# Substitutions in a minibinder against a MADF domain-containing protein

The target was a MADF domain-containing protein from Neoptera.

Target sequence: MEWSNETVLQFLDFYEQESLIWKPWLSDHKNRNLVFDAWKRIEKNMGGKYSVTELKKKKDSLMASFRACNNKVKESTKSGAGTEDIHI

Starting binder sequence: MSEERRRALEAFRALLERLEDDPDGEEVLGAFEMLSIIAVLRVLEERRRRPPPPGDEEEEEALIIEALESMIRSSREFLREFERAEEERRRRS

Folding the sequences together gives this model.
């Protein structure tokens, strides 16, 4: 299912607020129950429209897109022709 | 591509390369990448709500540079927090 840009930004705002999920230096980051609870809060805040599994898949898709864009920039900088392209 | 955009991109690449070279840094690299995505998307959403005049290439370039600078600021703040946490952890051992 294709997400609108507004839905993507809404998800990312909630994800950022749940720093336990993504700051590995927090002591509770390794607590699987607390991390799961954080994902369930995101699911609830999104209106229950997407499961935790679907939200994790979207995060992975965004990461893959960012890494692909970054690789293109790296290749362009090496060759001396620069085109920045960040796909969301 | 303007020289200002090129400089910002090179600064961001330098931060990324620092993390890619760190043998303990793979999970932190993932967090850094997500924070970078968030920073860029916030700038783009602001511009969608208040779009520049149509066909204004100078304003589009300024938006790209603003997004890059936001990403770099967030990344530097993230790295400072990470380094502080690492130093604190080592002092306890």
């Amino acid at each position: 299912m294709e997400w609108s840009n507004e839905t993507v930004l809404q998800f990312l705002d909630f994800y950022e607020q749940e720093s336990l999920i993504w700051k590995p230096w927090l002591s509770d980051h390794k607590n699987r129950n607390l991390v799961f609870d954080a994902w369930k809060r995101i699911e609830k805040n999104m209106g229950g429209k997407y499961s935790v599994t679907e939200l994790k898949k979207k995060k992975d898709s965004l990461m893959a897109s960012f890494r692909a864009c970054n690789n293109k920039v790296k290749e362009s900088t090496k060759s001396g022709a620069g085109t920045e392209d960040i796909h969301i | 591509m303007s020289e200002e955009r090129r400089r910002a991109l090179e600064a961001f690449r330098a931060l990324l390369e620092r993390l890619e070279d760190d043998p303990d840094g793979e999970e932190v690299l993932g967090a850094f990448e997500m924070l970078s995505i968030i920073a860029v998307l916030r700038v783009l959403e602001e511009r969608r709500r208040r779009p520049p005049p149509p066909g204004d290439e100078e304003e589009e370039e300024a938006l790209i540079i603003e997004a890059l600078e936001s990403m770099i600021r967030s990344s530097r703040e993230f790295l400072r927090e990470f380094e502080r946490a690492e130093e604190e952890r080592r002092r306890r051992s």

All structures and binding outcomes described here were computed by a model, not measured in experiments.

## Design 1: p.Glu81Leu

The substitution p.Glu81Leu, in the binder's third helix, lowered predicted affinity relative to the starting design. Glu81 had formed a salt bridge with target Lys23 and a hydrogen bond to target Trp25. A leucine side chain can make neither, which may explain the loss, although the new complex could not be modelled reliably. The starting design remained the current lead.

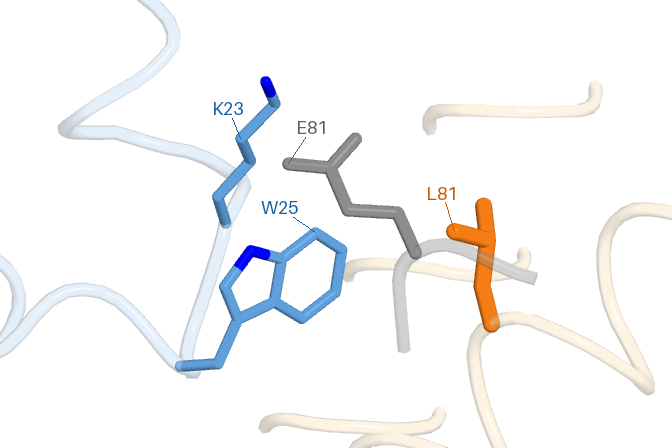
The p.Glu81Leu site with target Lys23 and Trp25, showing the old side chain in gray, the new one in orange and target residues in blue. Each close-up shows one of several predicted models, with close polar atoms joined by dashes; some don't hold up in repeat predictions, and the text doesn't count them.

## Design 2: p.Phe12Leu

With p.Phe12Leu in its first helix, the binder was predicted to bind more weakly, and the change was dropped. Phe12 had rested against target Phe66. The variant's placement was uncertain, so a need for an aromatic ring here was only an inference.

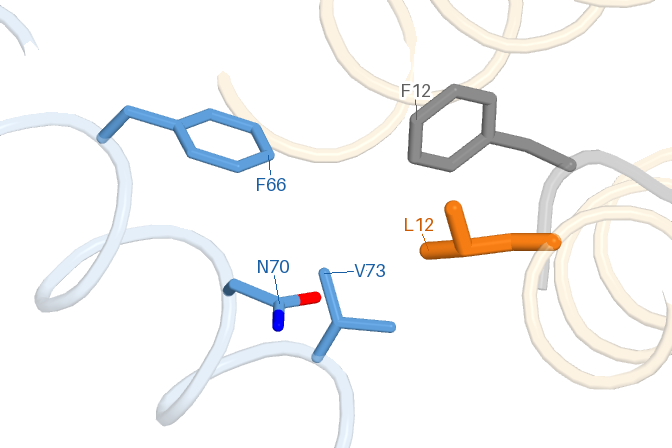
The p.Phe12Leu site with target Phe66, Asn70 and Val73.

## Design 3: p.Val40Ile

In the second helix, p.Val40Ile brought a predicted gain and became part of the current lead. Valine had lain against target Ile86, whereas the larger isoleucine only grazed target Phe66. Binder Glu27 also lost its hydrogen bond to target His29. These contacts did not explain the improvement.

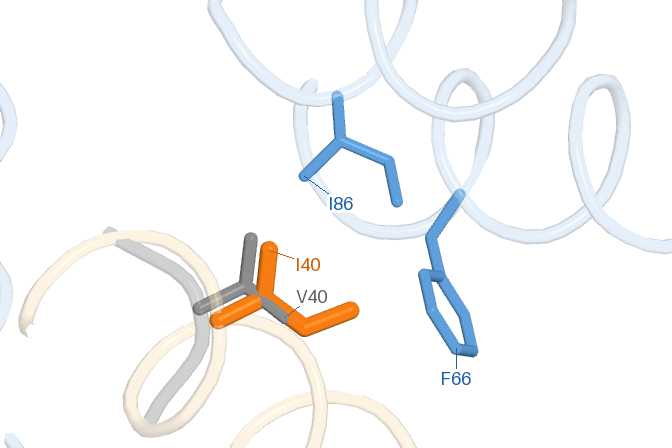
The p.Val40Ile site with target Phe66 and Ile86.

## Design 4: p.Arg13Phe

Predicted affinity increased with p.Arg13Phe in the first helix, and it was carried forward. Arginine had made marginal contact with target Lys74, another positive residue. Phenylalanine settled against target Asn70, Val73 and Lys74, suggesting that a neutral ring suited the valine and the lysine's hydrocarbon stem. The gain came despite a lost contact between binder Val28 and target Trp25.

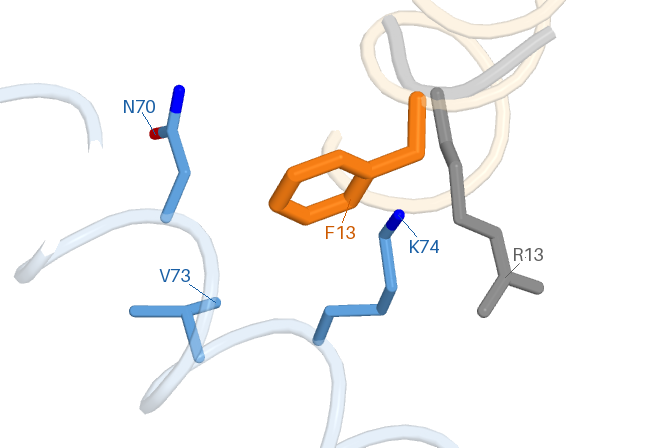
The p.Arg13Phe site with target Asn70, Val73 and Lys74.

## Design 5: p.Met1Pro

At the binder's amino terminus, p.Met1Pro scored about level with the current lead and was not kept. Methionine had merely brushed target Thr77 and proline found no lasting partner, so the interface apparently had little to lose.

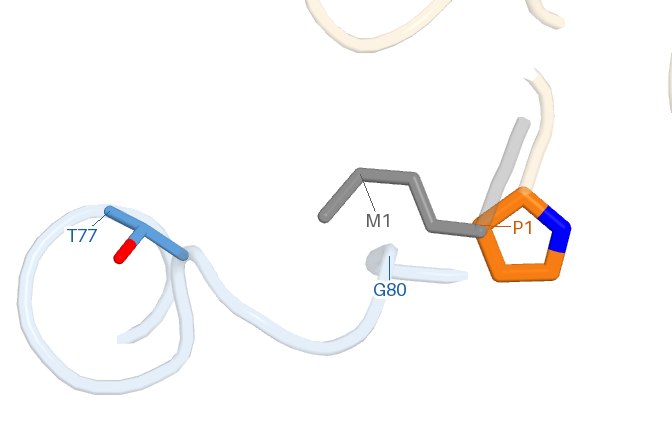
The p.Met1Pro site with target Thr77 and Gly80.

## Design 6: p.Gly30Pro

The design carrying p.Gly30Pro in the second helix scored above the current lead and replaced it. Glycine had scarcely reached target Met63, while the proline ring gave that residue a nonpolar surface to lean on. Proline may also have stiffened the backbone. Elsewhere, binder Val28 regained target Trp25, and the hydrogen bond from binder Glu27 to target His29, restored in design 4, disappeared again.

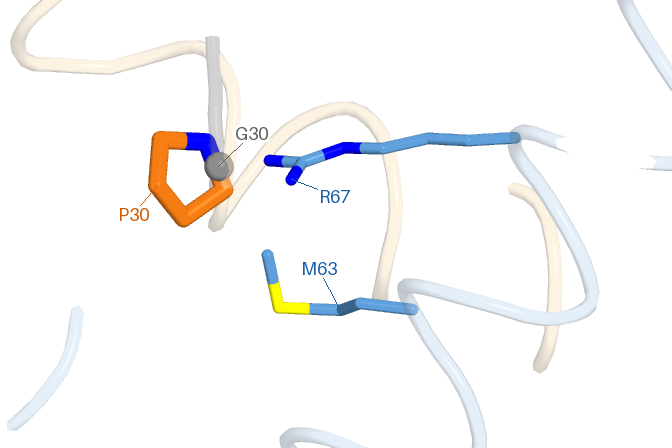
The p.Gly30Pro site with target Met63 and Arg67.

## Design 7: p.Ile38Val

Shortening a second-helix side chain through p.Ile38Val caused a large predicted loss, so isoleucine stayed. It had touched target Leu12 and Glu16, but valine reached only Leu12. New contacts from binder Ile37 to target Leu12 and from binder Arg42 to target Leu9 did not compensate. The missing carbon probably mattered to a close fit against this target helix.

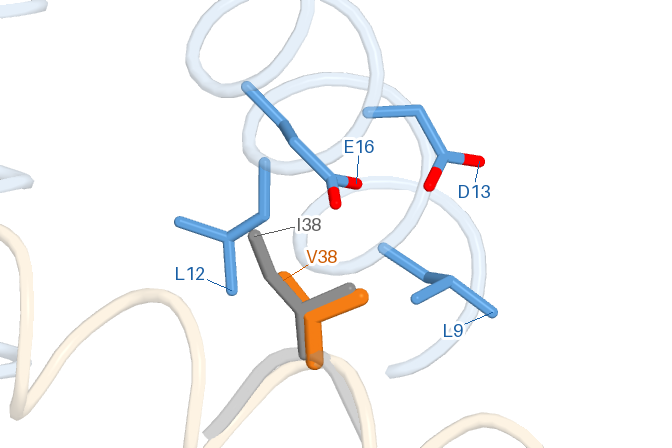
The p.Ile38Val site with target Leu9, Leu12, Asp13 and Glu16.

## Design 8: p.Arg89Met

Predicted affinity hardly moved with p.Arg89Met, late in the third helix, and the current lead stood. Neither side chain engaged the target consistently. A new hydrogen bond from binder Arg6 to the backbone of target Thr77 brought no evident benefit.

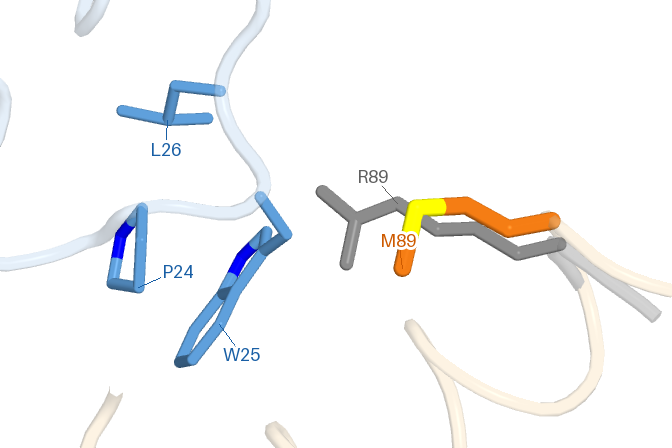
The p.Arg89Met site with target Pro24, Trp25 and Leu26.

## Design 9: p.Ser36Met

By the model, p.Ser36Met in the second helix made the design far less likely to bind, and it was discarded. Both residues contacted target Phe66, but with methionine present, binder Phe12 and Met71 lost that ring. Binder Pro30 also lost target Met63. Binder Glu33 and Ile37 picked up Met63, and binder Glu81 drew against target Lys23, without rescuing the result. The longer side chain plausibly crowded its neighbors away from Phe66.

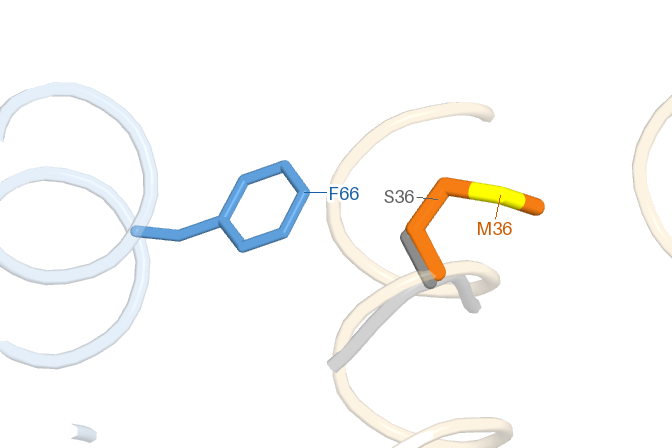
The p.Ser36Met site with target Phe66.

## Design 10: p.Phe13Tyr + p.Ala85Glu

The pair p.Phe13Tyr + p.Ala85Glu, in the first and third helices, left predicted binding about the same and was not adopted. Tyr13 kept the contacts with target Asn70, Val73 and Lys74 and added a hydrogen bond to Asn70. Glu85 lay against target Trp25, as alanine had. Both positions thus became more polar while keeping their partners.

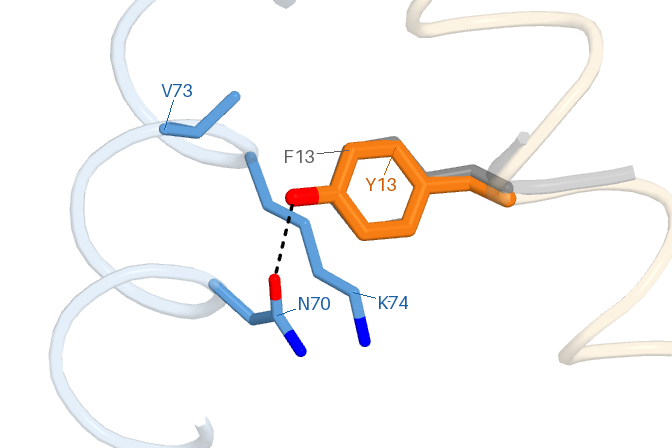
The p.Phe13Tyr site with target Asn70, Val73 and Lys74.

## Design 11: p.Ile37Leu + p.Glu81Trp

Combining p.Ile37Leu + p.Glu81Trp, in the second and third helices, sharply decreased predicted affinity, and neither was kept. Leu37 retained target Leu62 and Phe66 and added Leu12. Trp81 stayed against target Trp25 but gave up the salt bridge to target Lys23. Binder Phe12 and Met71 lost target Phe66, while target Met63 exchanged binder Pro30 for Glu33. The lost charge pair, the disturbed packing or both could have been responsible.

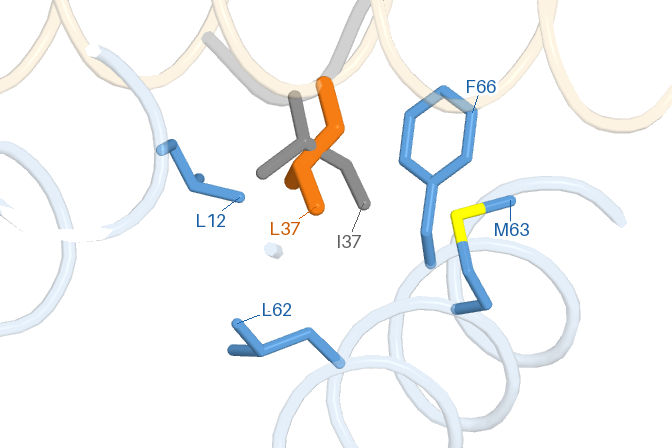
The p.Ile37Leu site with target Leu12, Leu62, Met63 and Phe66.

## Design 12: p.Arg89Lys

The charge-preserving p.Arg89Lys made no appreciable predicted difference and was set aside. Like arginine and methionine, lysine had no stable target contact, suggesting that this third-helix position lay outside the interface.

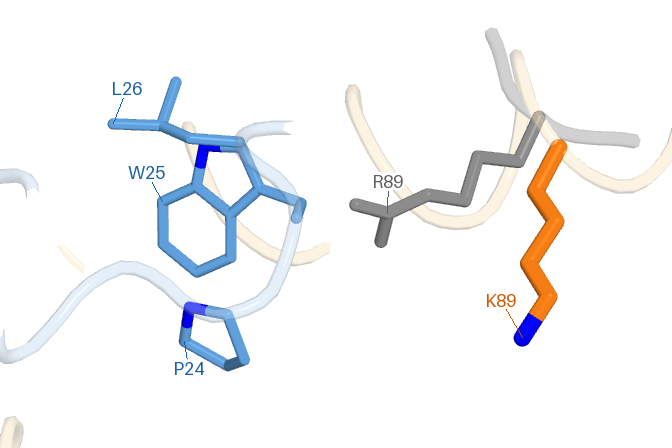
The p.Arg89Lys site with target Pro24, Trp25 and Leu26.

## Design 13: p.Phe12Tyr + p.Leu35Met

With p.Phe12Tyr + p.Leu35Met, in the first and second helices, the binder was predicted to bind more tightly and became the current lead. Tyr12 preserved the aromatic contact with target Phe66. Leu35 had met target Glu16 and Trp22, whereas Met35 met Tyr15 and Trp22, perhaps because its flexible, sulfur-containing chain suited aromatic rings. Binder Ile37 also gained target Met63. This comparison alone could not divide the credit.

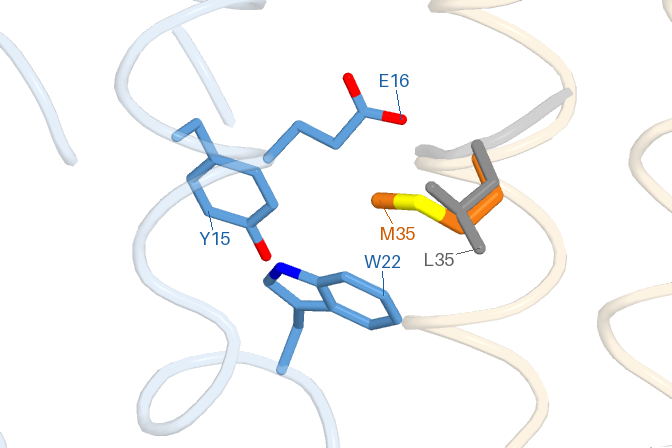
The p.Leu35Met site with target Tyr15, Glu16 and Trp22.

## Design 14: p.Ala31Ile

The second-helix substitution p.Ala31Ile scored far below the current lead and was rejected. Alanine's methyl group had sat against target Trp22. A bulky, branched residue may not have fitted there, but the model gave no dependable arrangement in which to check this.

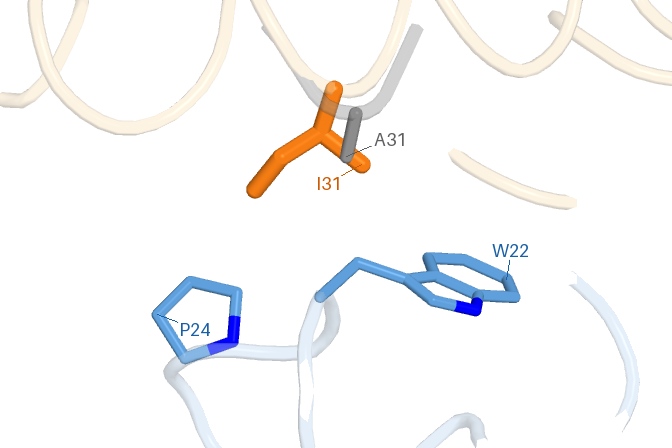
The p.Ala31Ile site with target Trp22 and Pro24.

## Design 15: p.Met35Arg

Placing a charge in the second helix with p.Met35Arg produced a large predicted loss, and methionine was retained. Arginine formed a salt bridge with target Glu16 but abandoned target Tyr15 and Trp22. Binder Met34 and Ile37 gained target Leu12, and Ile37 lost target Met63. The charge pair seemed a poor exchange for covering the aromatic rings.

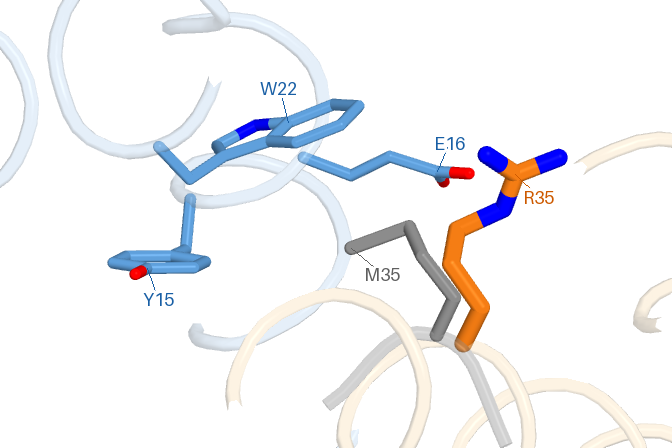
The p.Met35Arg site with target Tyr15, Glu16 and Trp22.

## Design 16: p.Phe13Tyr

Tried alone, p.Phe13Tyr roughly matched the current lead in predicted affinity and was not taken up. The first-helix ring again lay against target Asn70, Val73 and Lys74, with an added hydrogen bond to Asn70. That bond may only have repaid the cost of taking the hydroxyl out of water.

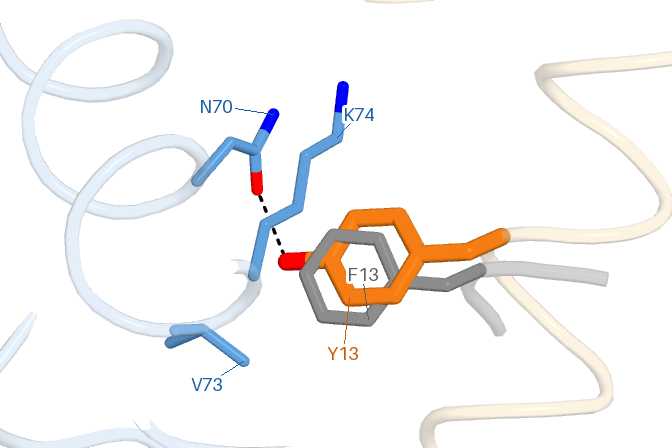
The p.Phe13Tyr site with target Asn70, Val73 and Lys74.

## Design 17: p.Met35Leu

The second-helix reversion p.Met35Leu decreased predicted affinity, so the current lead was unchanged. Leucine kept target Trp22 but traded Tyr15 for Glu16. Because binder Tyr12 stayed in place, this isolated a contribution from methionine. Of the residues tried at position 35, only methionine reached target Tyr15, a likely source of its advantage.

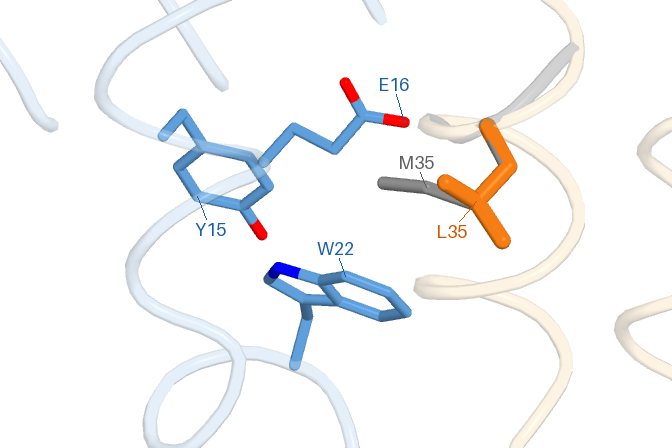
The p.Met35Leu site with target Tyr15, Glu16 and Trp22.

## Design 18: p.Glu3Pro

Near the start of the first helix, p.Glu3Pro was essentially neutral in the predictions and was not retained. Neither residue held a target contact, and a new one between binder Met35 and target Glu16 made no apparent difference.

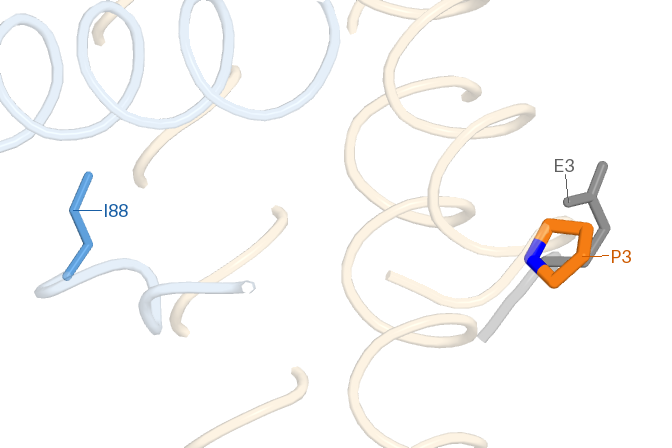
The p.Glu3Pro site with target Ile88.

## Design 19: p.Arg6Trp + p.Leu44Gln + p.Glu45His + p.Phe78Val

Together, p.Arg6Trp + p.Leu44Gln + p.Glu45His + p.Phe78Val gave a predicted gain and entered the current lead. Trp6 in the first helix and Gln44 in the second lightly touched target Thr77 and Ile86, respectively, where their predecessors had lacked steady partners. Also in the second helix, Glu45 had contacted target Leu9 while sitting near the negative target Glu6. His45 lay against both, plausibly relieving repulsion.

In the third helix, Val78 kept target Trp25 but lost the contact phenylalanine had made with Trp22. Binder Met35 gained target Glu16, binder Glu81 added packing against target Lys23 and a hydrogen bond to Trp25, and binder Val28 lost target Pro24. No single substitution could be credited.

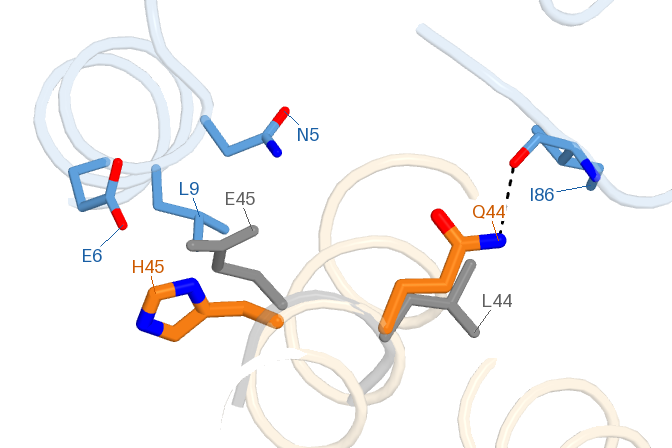
The p.Glu45His + p.Leu44Gln sites with target Asn5, Glu6, Leu9 and Ile86.

## The accumulated substitutions

Design 19 was the best overall and was predicted to bind far more tightly than the start. It carried p.Arg6Trp + p.Phe12Tyr + p.Arg13Phe + p.Gly30Pro + p.Leu35Met + p.Val40Ile + p.Leu44Gln + p.Glu45His + p.Phe78Val.

Final binder sequence: MSEERWRALEAYFALLERLEDDPDGEEVLPAFEMMSIIAILRVQHERRRRPPPPGDEEEEEALIIEALESMIRSSREVLREFERAEEERRRRS

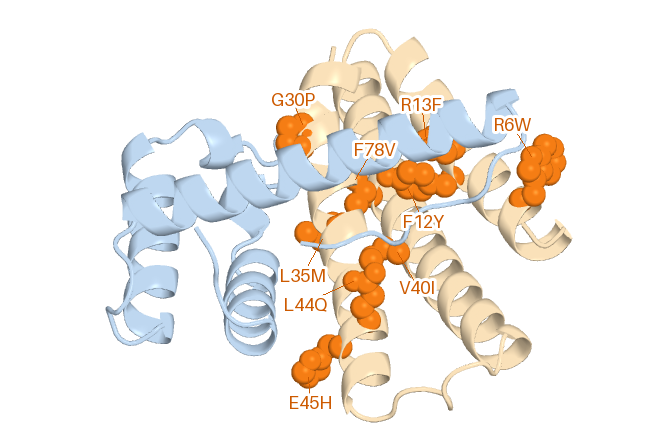
The whole final complex, with the target in pale blue, the binder in pale orange and side chains that differ from the start as orange spheres.

## What the predictions favored

The predictions favored a closely fitted, largely nonpolar face on the binder's second helix: proline at 30 against target Met63, methionine at 35 against target Tyr15 and Trp22, and isoleucines at 38 and 40 against target Leu12 and Ile86. On the first helix they favored aromatic rings at 12, beside target Phe66, and at 13, across target Asn70, Val73 and Lys74.

Around this core, glutamate was preferred at binder position 81, beside target Lys23 and Trp25. The best design also kept salt bridges from binder Glu33 to target Arg67 and from binder Arg42 to target Asp13 and Glu16, held nonpolar Met34 and Ile37 against target Met63, and had no negative charge at 45, although none of these features was tested alone.

The changes to avoid, by the model, were added bulk at binder Ala31 or Ser36, a shorter chain at 38, arginine at 35, and removal of the ring at 12 or the acid at 81. Substitutions at positions 1, 3 and 89 made little predicted difference.